A binder at this site on translation initiation factor IF-1 from Alphaproteobacteria faced a mixed chemical problem. The strands and loops placed hydrophobic side chains beside acidic and polar ones, and covering the former risked stripping water from the latter.

The target sequence: MAKTEPIIVTGEVIKVLPKETKFKVKLSDSEHIITAYISGKIRMHHIKIIRGDKVDVEMTPYDLNMGRITHRHK

The starting binder, a nanobody numbered sequentially along its chain: QVQLVESGGGMVQPGGSLRLSCAASGFTGNTIYMSWVRRAPGKGPEWVSVIKVDTNRKSYADSVEGRFTISRDNAKNTLYLQMNSLKPEDTALYYCARLIERGRRSSIYWGQGTQVTVSS

Every structure and outcome here was computed, and none was measured. In the starting model, the binder's CDR3 ran along the target strand carrying Ile7, Ile8 and Val9, while CDR1, CDR2 and framework residues met the target loop around Pro61 and Tyr62.

With the starting design as the baseline, S35R/Y109F lowered predicted affinity. The binder's Ser35 in CDR1 had no steady contact, and its Tyr109 in CDR3 had rested against target Asp29. The variant could not be placed reliably, so neither the added bulk and charge nor the missing hydroxyl could be singled out.

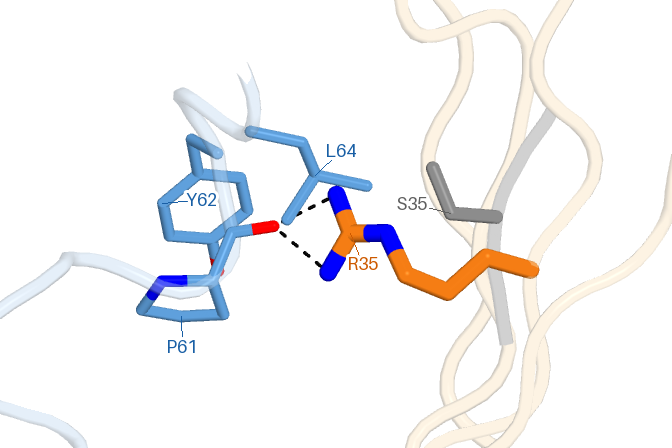
S35R is shown near target Pro61, Tyr62 and Leu64, with the old side chain gray, the new one orange and target residues blue. Only one of the repeated predictions is pictured each time, with dashes for its possible hydrogen bonds; a bond that most other predictions lack is treated as absent in the text.

When it came to R57E/E101R, modelled binding got better. Binder position 57 in CDR2 made no steady contact before or after, whereas position 101 in CDR3 went from having no partner to a salt bridge with target Glu5. That charge pairing was the likelier cause, although it was not tested alone. Both substitutions were carried forward.

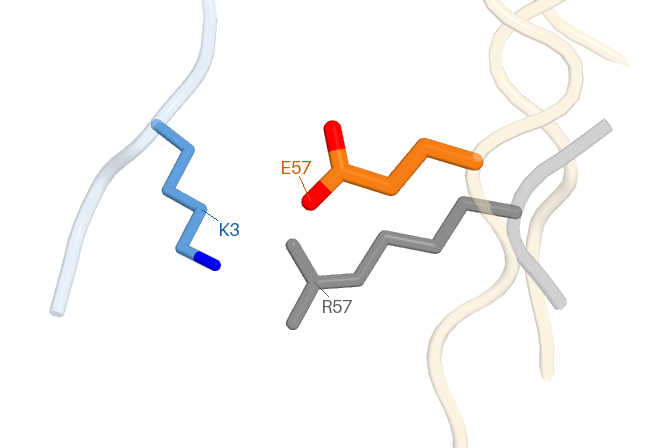
R57E is shown with target Lys3.

Y33N/I108W was tried, and binding dropped sharply, per the model. The binder's Tyr33 in CDR1 had covered target Ile7 and Pro61, and its Ile108 in CDR3 had lain against target Val9 and Met59. No dependable pose emerged. Asparagine may have offered too little nonpolar surface, or tryptophan may have demanded too much room.

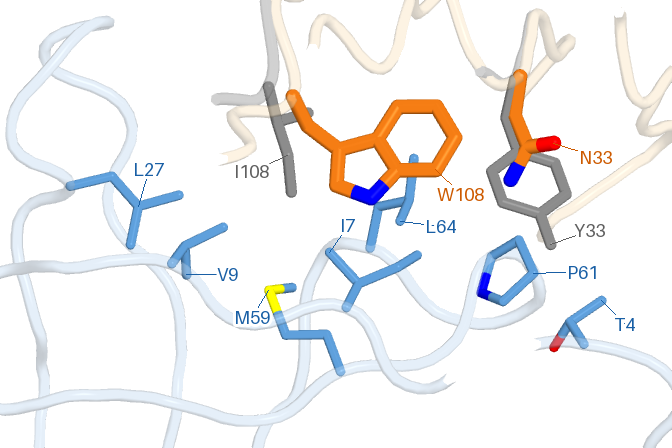
Y33N/I108W is laid onto the earlier design's pose, with target Thr4, Ile7, Val9, Leu27, Met59, Pro61 and Leu64.

I'd call Y33F/R104P a loser for predicted binding. Phenylalanine kept the ring that had met target Ile7 and Pro61 but lacked the hydroxyl. The binder's Arg104 had only grazed target Ile8, yet proline there could have distorted the CDR3 backbone. With the variant's placement uncertain, either explanation remained open.

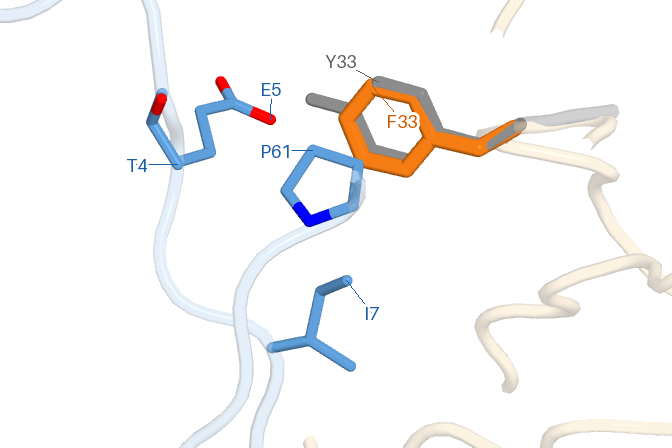
Y33F is shown with target Thr4, Glu5, Ile7 and Pro61.

Against the best design so far, Y33I likely lost on binding, by prediction. This single substitution left no trustworthy pose. It suggested that hydrophobicity alone was insufficient at binder position 33, and that tyrosine suited the surface at target Ile7 and Pro61 better than a branched aliphatic chain did.

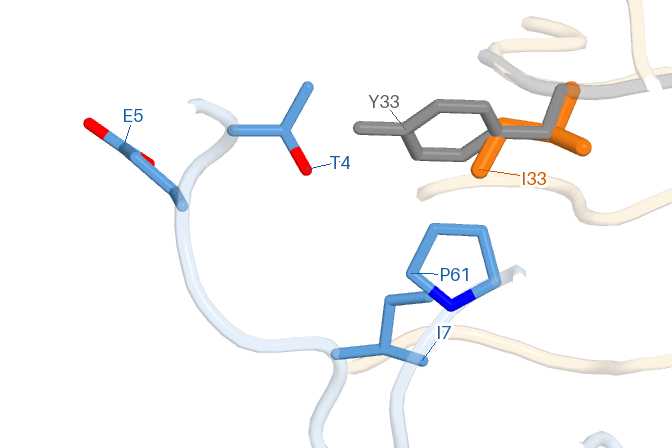
Y33I is shown with target Thr4, Glu5, Ile7 and Pro61.

Relative to the best design so far, A97Y/R101M greatly lowered computed affinity. Methionine could not reproduce the salt bridge from binder Arg101 to target Glu5, and tyrosine added a large ring at the base of CDR3, where Ala97 had just brushed target Leu64. Lost charge and crowding were both plausible, but the pose was too uncertain to tell.

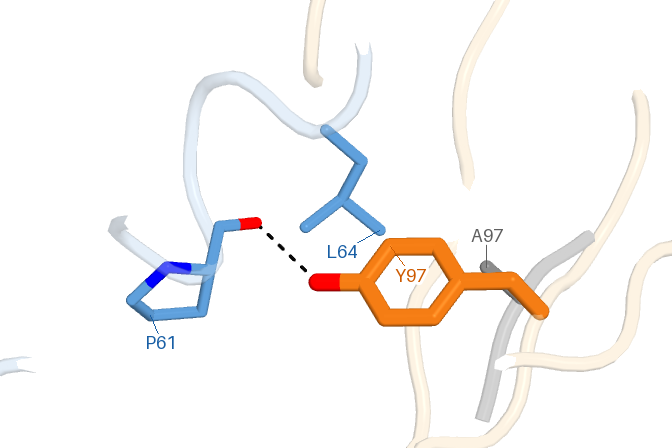
A97Y is shown with target Pro61 and Leu64.

As for L99V, predicted binding got better, and the substitution was kept. The smaller CDR3 side chain still touched target Ile7 and Leu64. Elsewhere, the binder's Ile32 and Tyr33 now settled against target Glu5, and Tyr33 hydrogen-bonded to that residue's backbone. Trimming one side chain apparently let CDR1 sit closer.

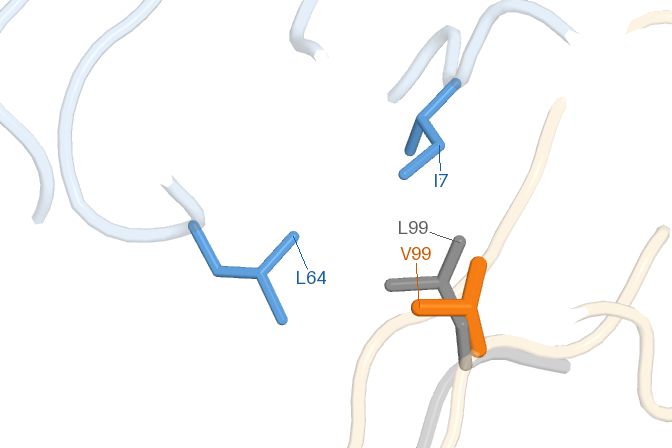
L99V is shown with target Ile7 and Leu64.

I32D/R101G was tried, and modelled binding fell steeply. Both binder residues had engaged target Glu5, Ile32 through packing and Arg101 through a salt bridge. The new contacts could not be established, but placing a carboxylate near that glutamate while removing its positive partner was probably unfavorable.

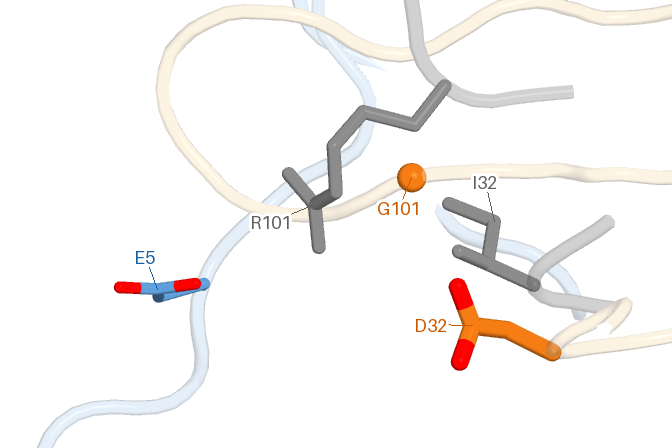
I32D/R101G is shown with target Glu5.

I'd call V99I/R105Y a winner for predicted binding. In the binder's CDR3, Arg105 had touched target Ile8, hydrogen-bonded to Thr10 and formed a salt bridge with Asp56. Tyrosine instead lay across target Ile8, Val9, Thr10 and Asp56, with a hydrogen bond to Asp56. Binder Ile99 kept target Ile7 but lost Leu64, so the ring's broader coverage seemed the likelier benefit. Both substitutions went forward.

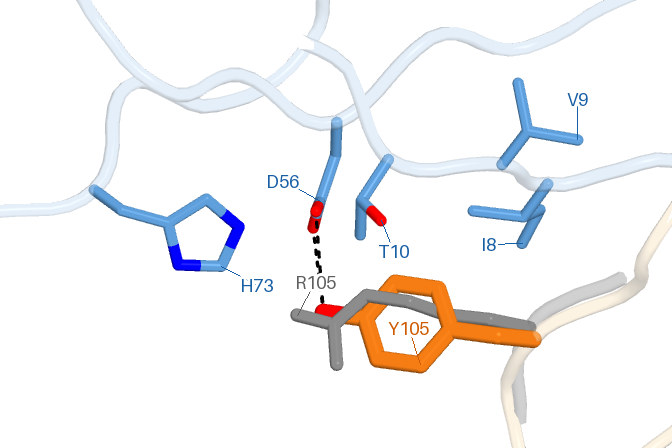
R105Y is shown with target Ile8, Val9, Thr10, Asp56 and His73.

Against the best design so far, S35Y/R104M likely lost on computed binding. Binder Ser35 had scarcely reached target Leu64, whereas tyrosine contacted both Leu64 and Pro61 and hydrogen-bonded to the Pro61 backbone. However, the salt bridge from binder Arg104 to target Asp56 gave way to a glancing contact with Ile8. The binder's Trp47 and Val50 also lost target Tyr62, and its Tyr105 lost Val9. The new contacts apparently did not repay these losses.

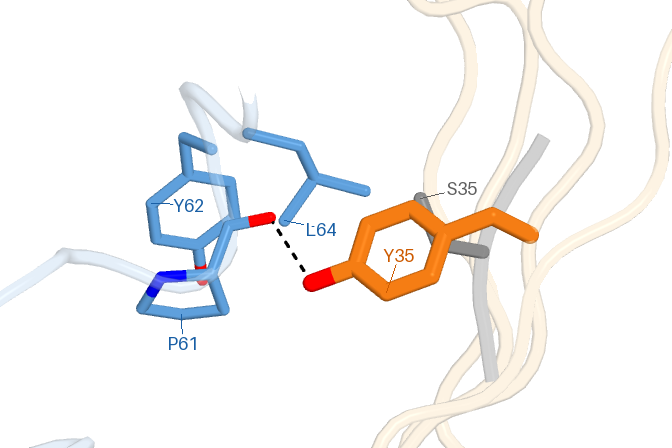
S35Y is shown with target Pro61, Tyr62 and Leu64.

With the best design so far as the baseline, D54R/I99V raised predicted affinity. In the binder's CDR2, Asp54 had held a negative charge near target Glu5, and arginine turned that likely repulsion into a salt bridge. Binder Val99 regained target Leu64 alongside Ile7, and binder Lys52 gained a hydrogen bond to target Thr4. Either substitution could have helped, and both were retained.

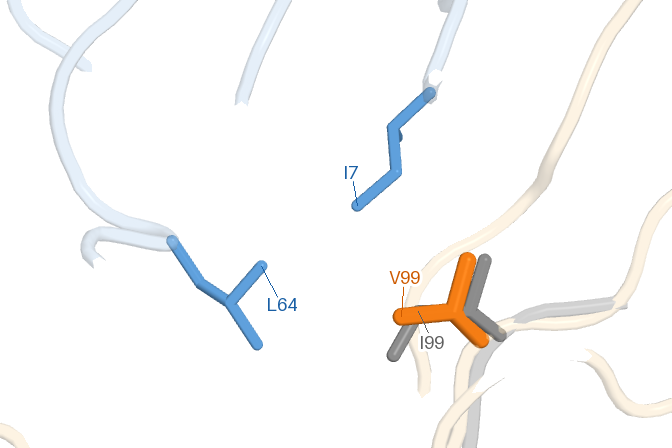
I99V is shown with target Ile7 and Leu64.

When it came to R101H/Y105V, modelled binding got worse. Histidine offered target Glu5 a hydrogen bond in place of a salt bridge, and valine reached only Ile8 of the target patch that tyrosine had covered. Binder Lys52 also lost target Thr4. New contacts from the binder's Ser106 and Ser107 seemingly could not offset the reduced charge pairing and coverage.

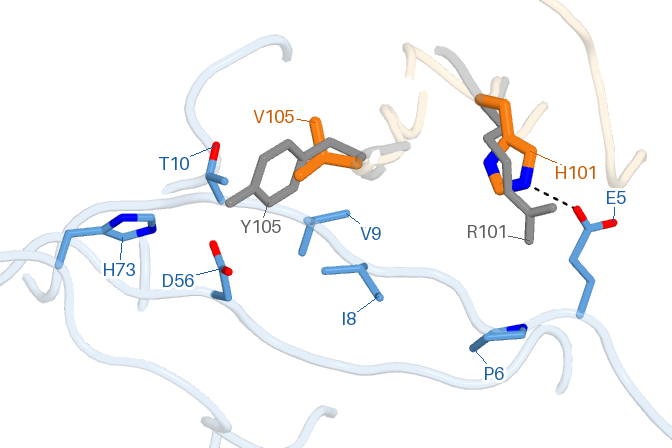
R101H/Y105V is shown with target Glu5, Pro6, Ile8, Val9, Thr10, Asp56 and His73.

Y33H/S59Q was tried, and binding dropped, per the model. Histidine retained target Ile7 and Pro61 but lost the packing and backbone hydrogen bond at Glu5. In CDR2, binder Gln59 pressed against and hydrogen-bonded to target Tyr62, which serine had only skimmed, while binder Val50 lost that residue. The shorter ring's reach may have mattered, though the pair did not isolate it.

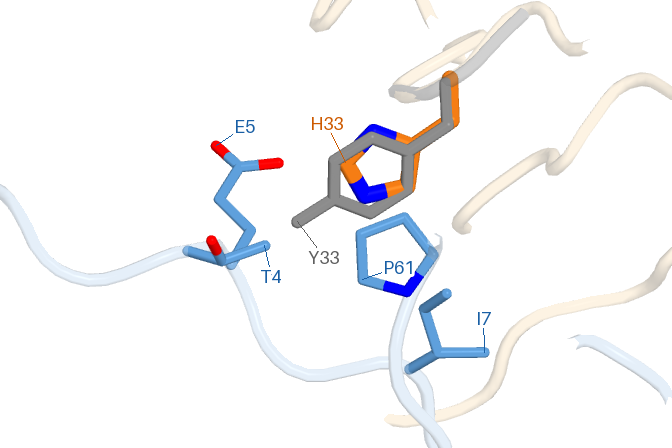
Y33H is shown with target Thr4, Glu5, Ile7 and Pro61.

I'd call K52N/S106V a heavy loser for predicted binding. Binder Lys52 had hydrogen-bonded to target Thr4 and Tyr62, whereas the shorter asparagine found no steady partner. In CDR3, Val106 preserved serine's backbone hydrogen bond with target Ile8 and added contact with Ile7. The lysine's bonds were the visible loss, but that did not establish them as the cause.

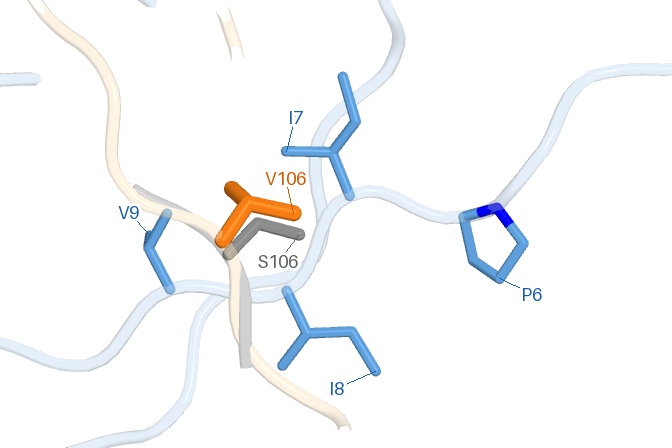
S106V is shown with target Pro6, Ile7, Ile8 and Val9.

Against the best design so far, S106R/I108R likely lost on binding, by a wide computed margin. Binder Ser106 had paired with the backbone of target Ile8, and binder Ile108 had nestled among target Val9, Met59 and Leu64. No reliable pose resulted, plausibly because long, charged side chains suited this close, nonpolar surface poorly.

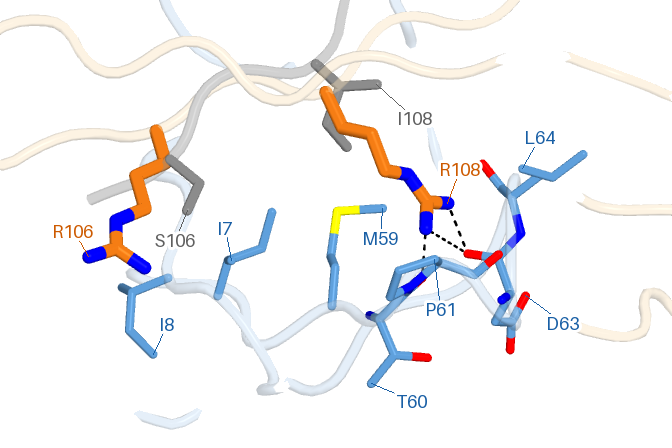
S106R/I108R is shown with target Ile7, Ile8, Met59, Thr60, Pro61, Asp63 and Leu64.

Relative to the best design so far, S106V alone greatly lowered predicted affinity. Valine again kept the backbone bond to target Ile8 and touched Ile7. Farther away, the binder's Ile32 and Arg54 lost target Glu5, and its Lys52 exchanged target Thr4 for the backbone of Lys3. A branched side chain beside the strand may have shifted the whole binder. Valine could therefore have accounted for the K52N/S106V result, leaving the lysine's contribution unresolved.

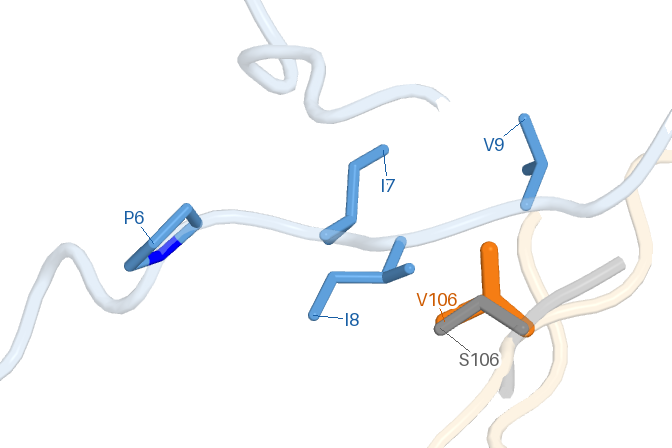
S106V is shown with target Pro6, Ile7, Ile8 and Val9.

The best design overall carried D54R/R57E/L99V/E101R/R105Y. It was predicted to bind far better than the start, with moderate confidence in its modelled interface.

Its sequence: QVQLVESGGGMVQPGGSLRLSCAASGFTGNTIYMSWVRRAPGKGPEWVSVIKVRTNEKSYADSVEGRFTISRDNAKNTLYLQMNSLKPEDTALYYCARVIRRGRYSSIYWGQGTQVTVSS

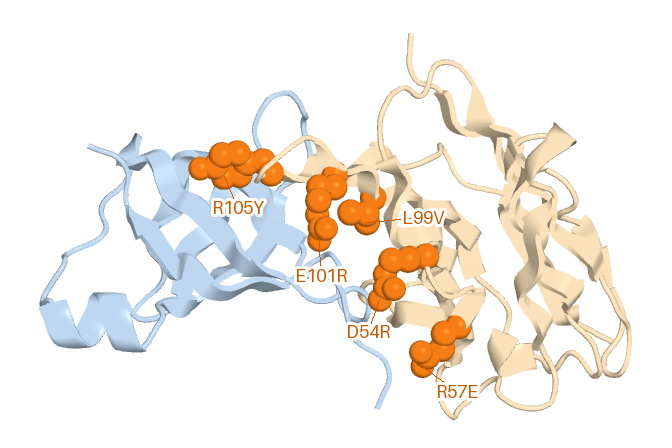
The whole final complex is shown with the target pale blue, the binder pale orange and the side chains that differ from the start as orange spheres.

The predictions favored a binder that surrounded target Glu5 with positive charge and close packing: arginines at 54 and 101, isoleucine at 32, and tyrosine at 33, which also covered target Ile7 and Pro61. In CDR3, they favored compact valine at 99, arginine at 104 for target Asp56, a broad tyrosine at 105, small serine at 106 where the backbones paired, and isoleucine at 108 for the nonpolar patch. The binder's Trp47, Val50 and Lys52 met target Tyr62, and its Trp110 met target His32 and Leu64.

The clearest things to avoid were isoleucine at binder position 33 and valine at 106, each tested alone. Paired substitutions argued more tentatively against acidic residues near target Glu5, against removing the binder's arginines at 101 or 104, and against bulkier side chains at 35, 97 or 108. In these models, an added local contact was a poor bargain when it came with losses across the rest of the interface.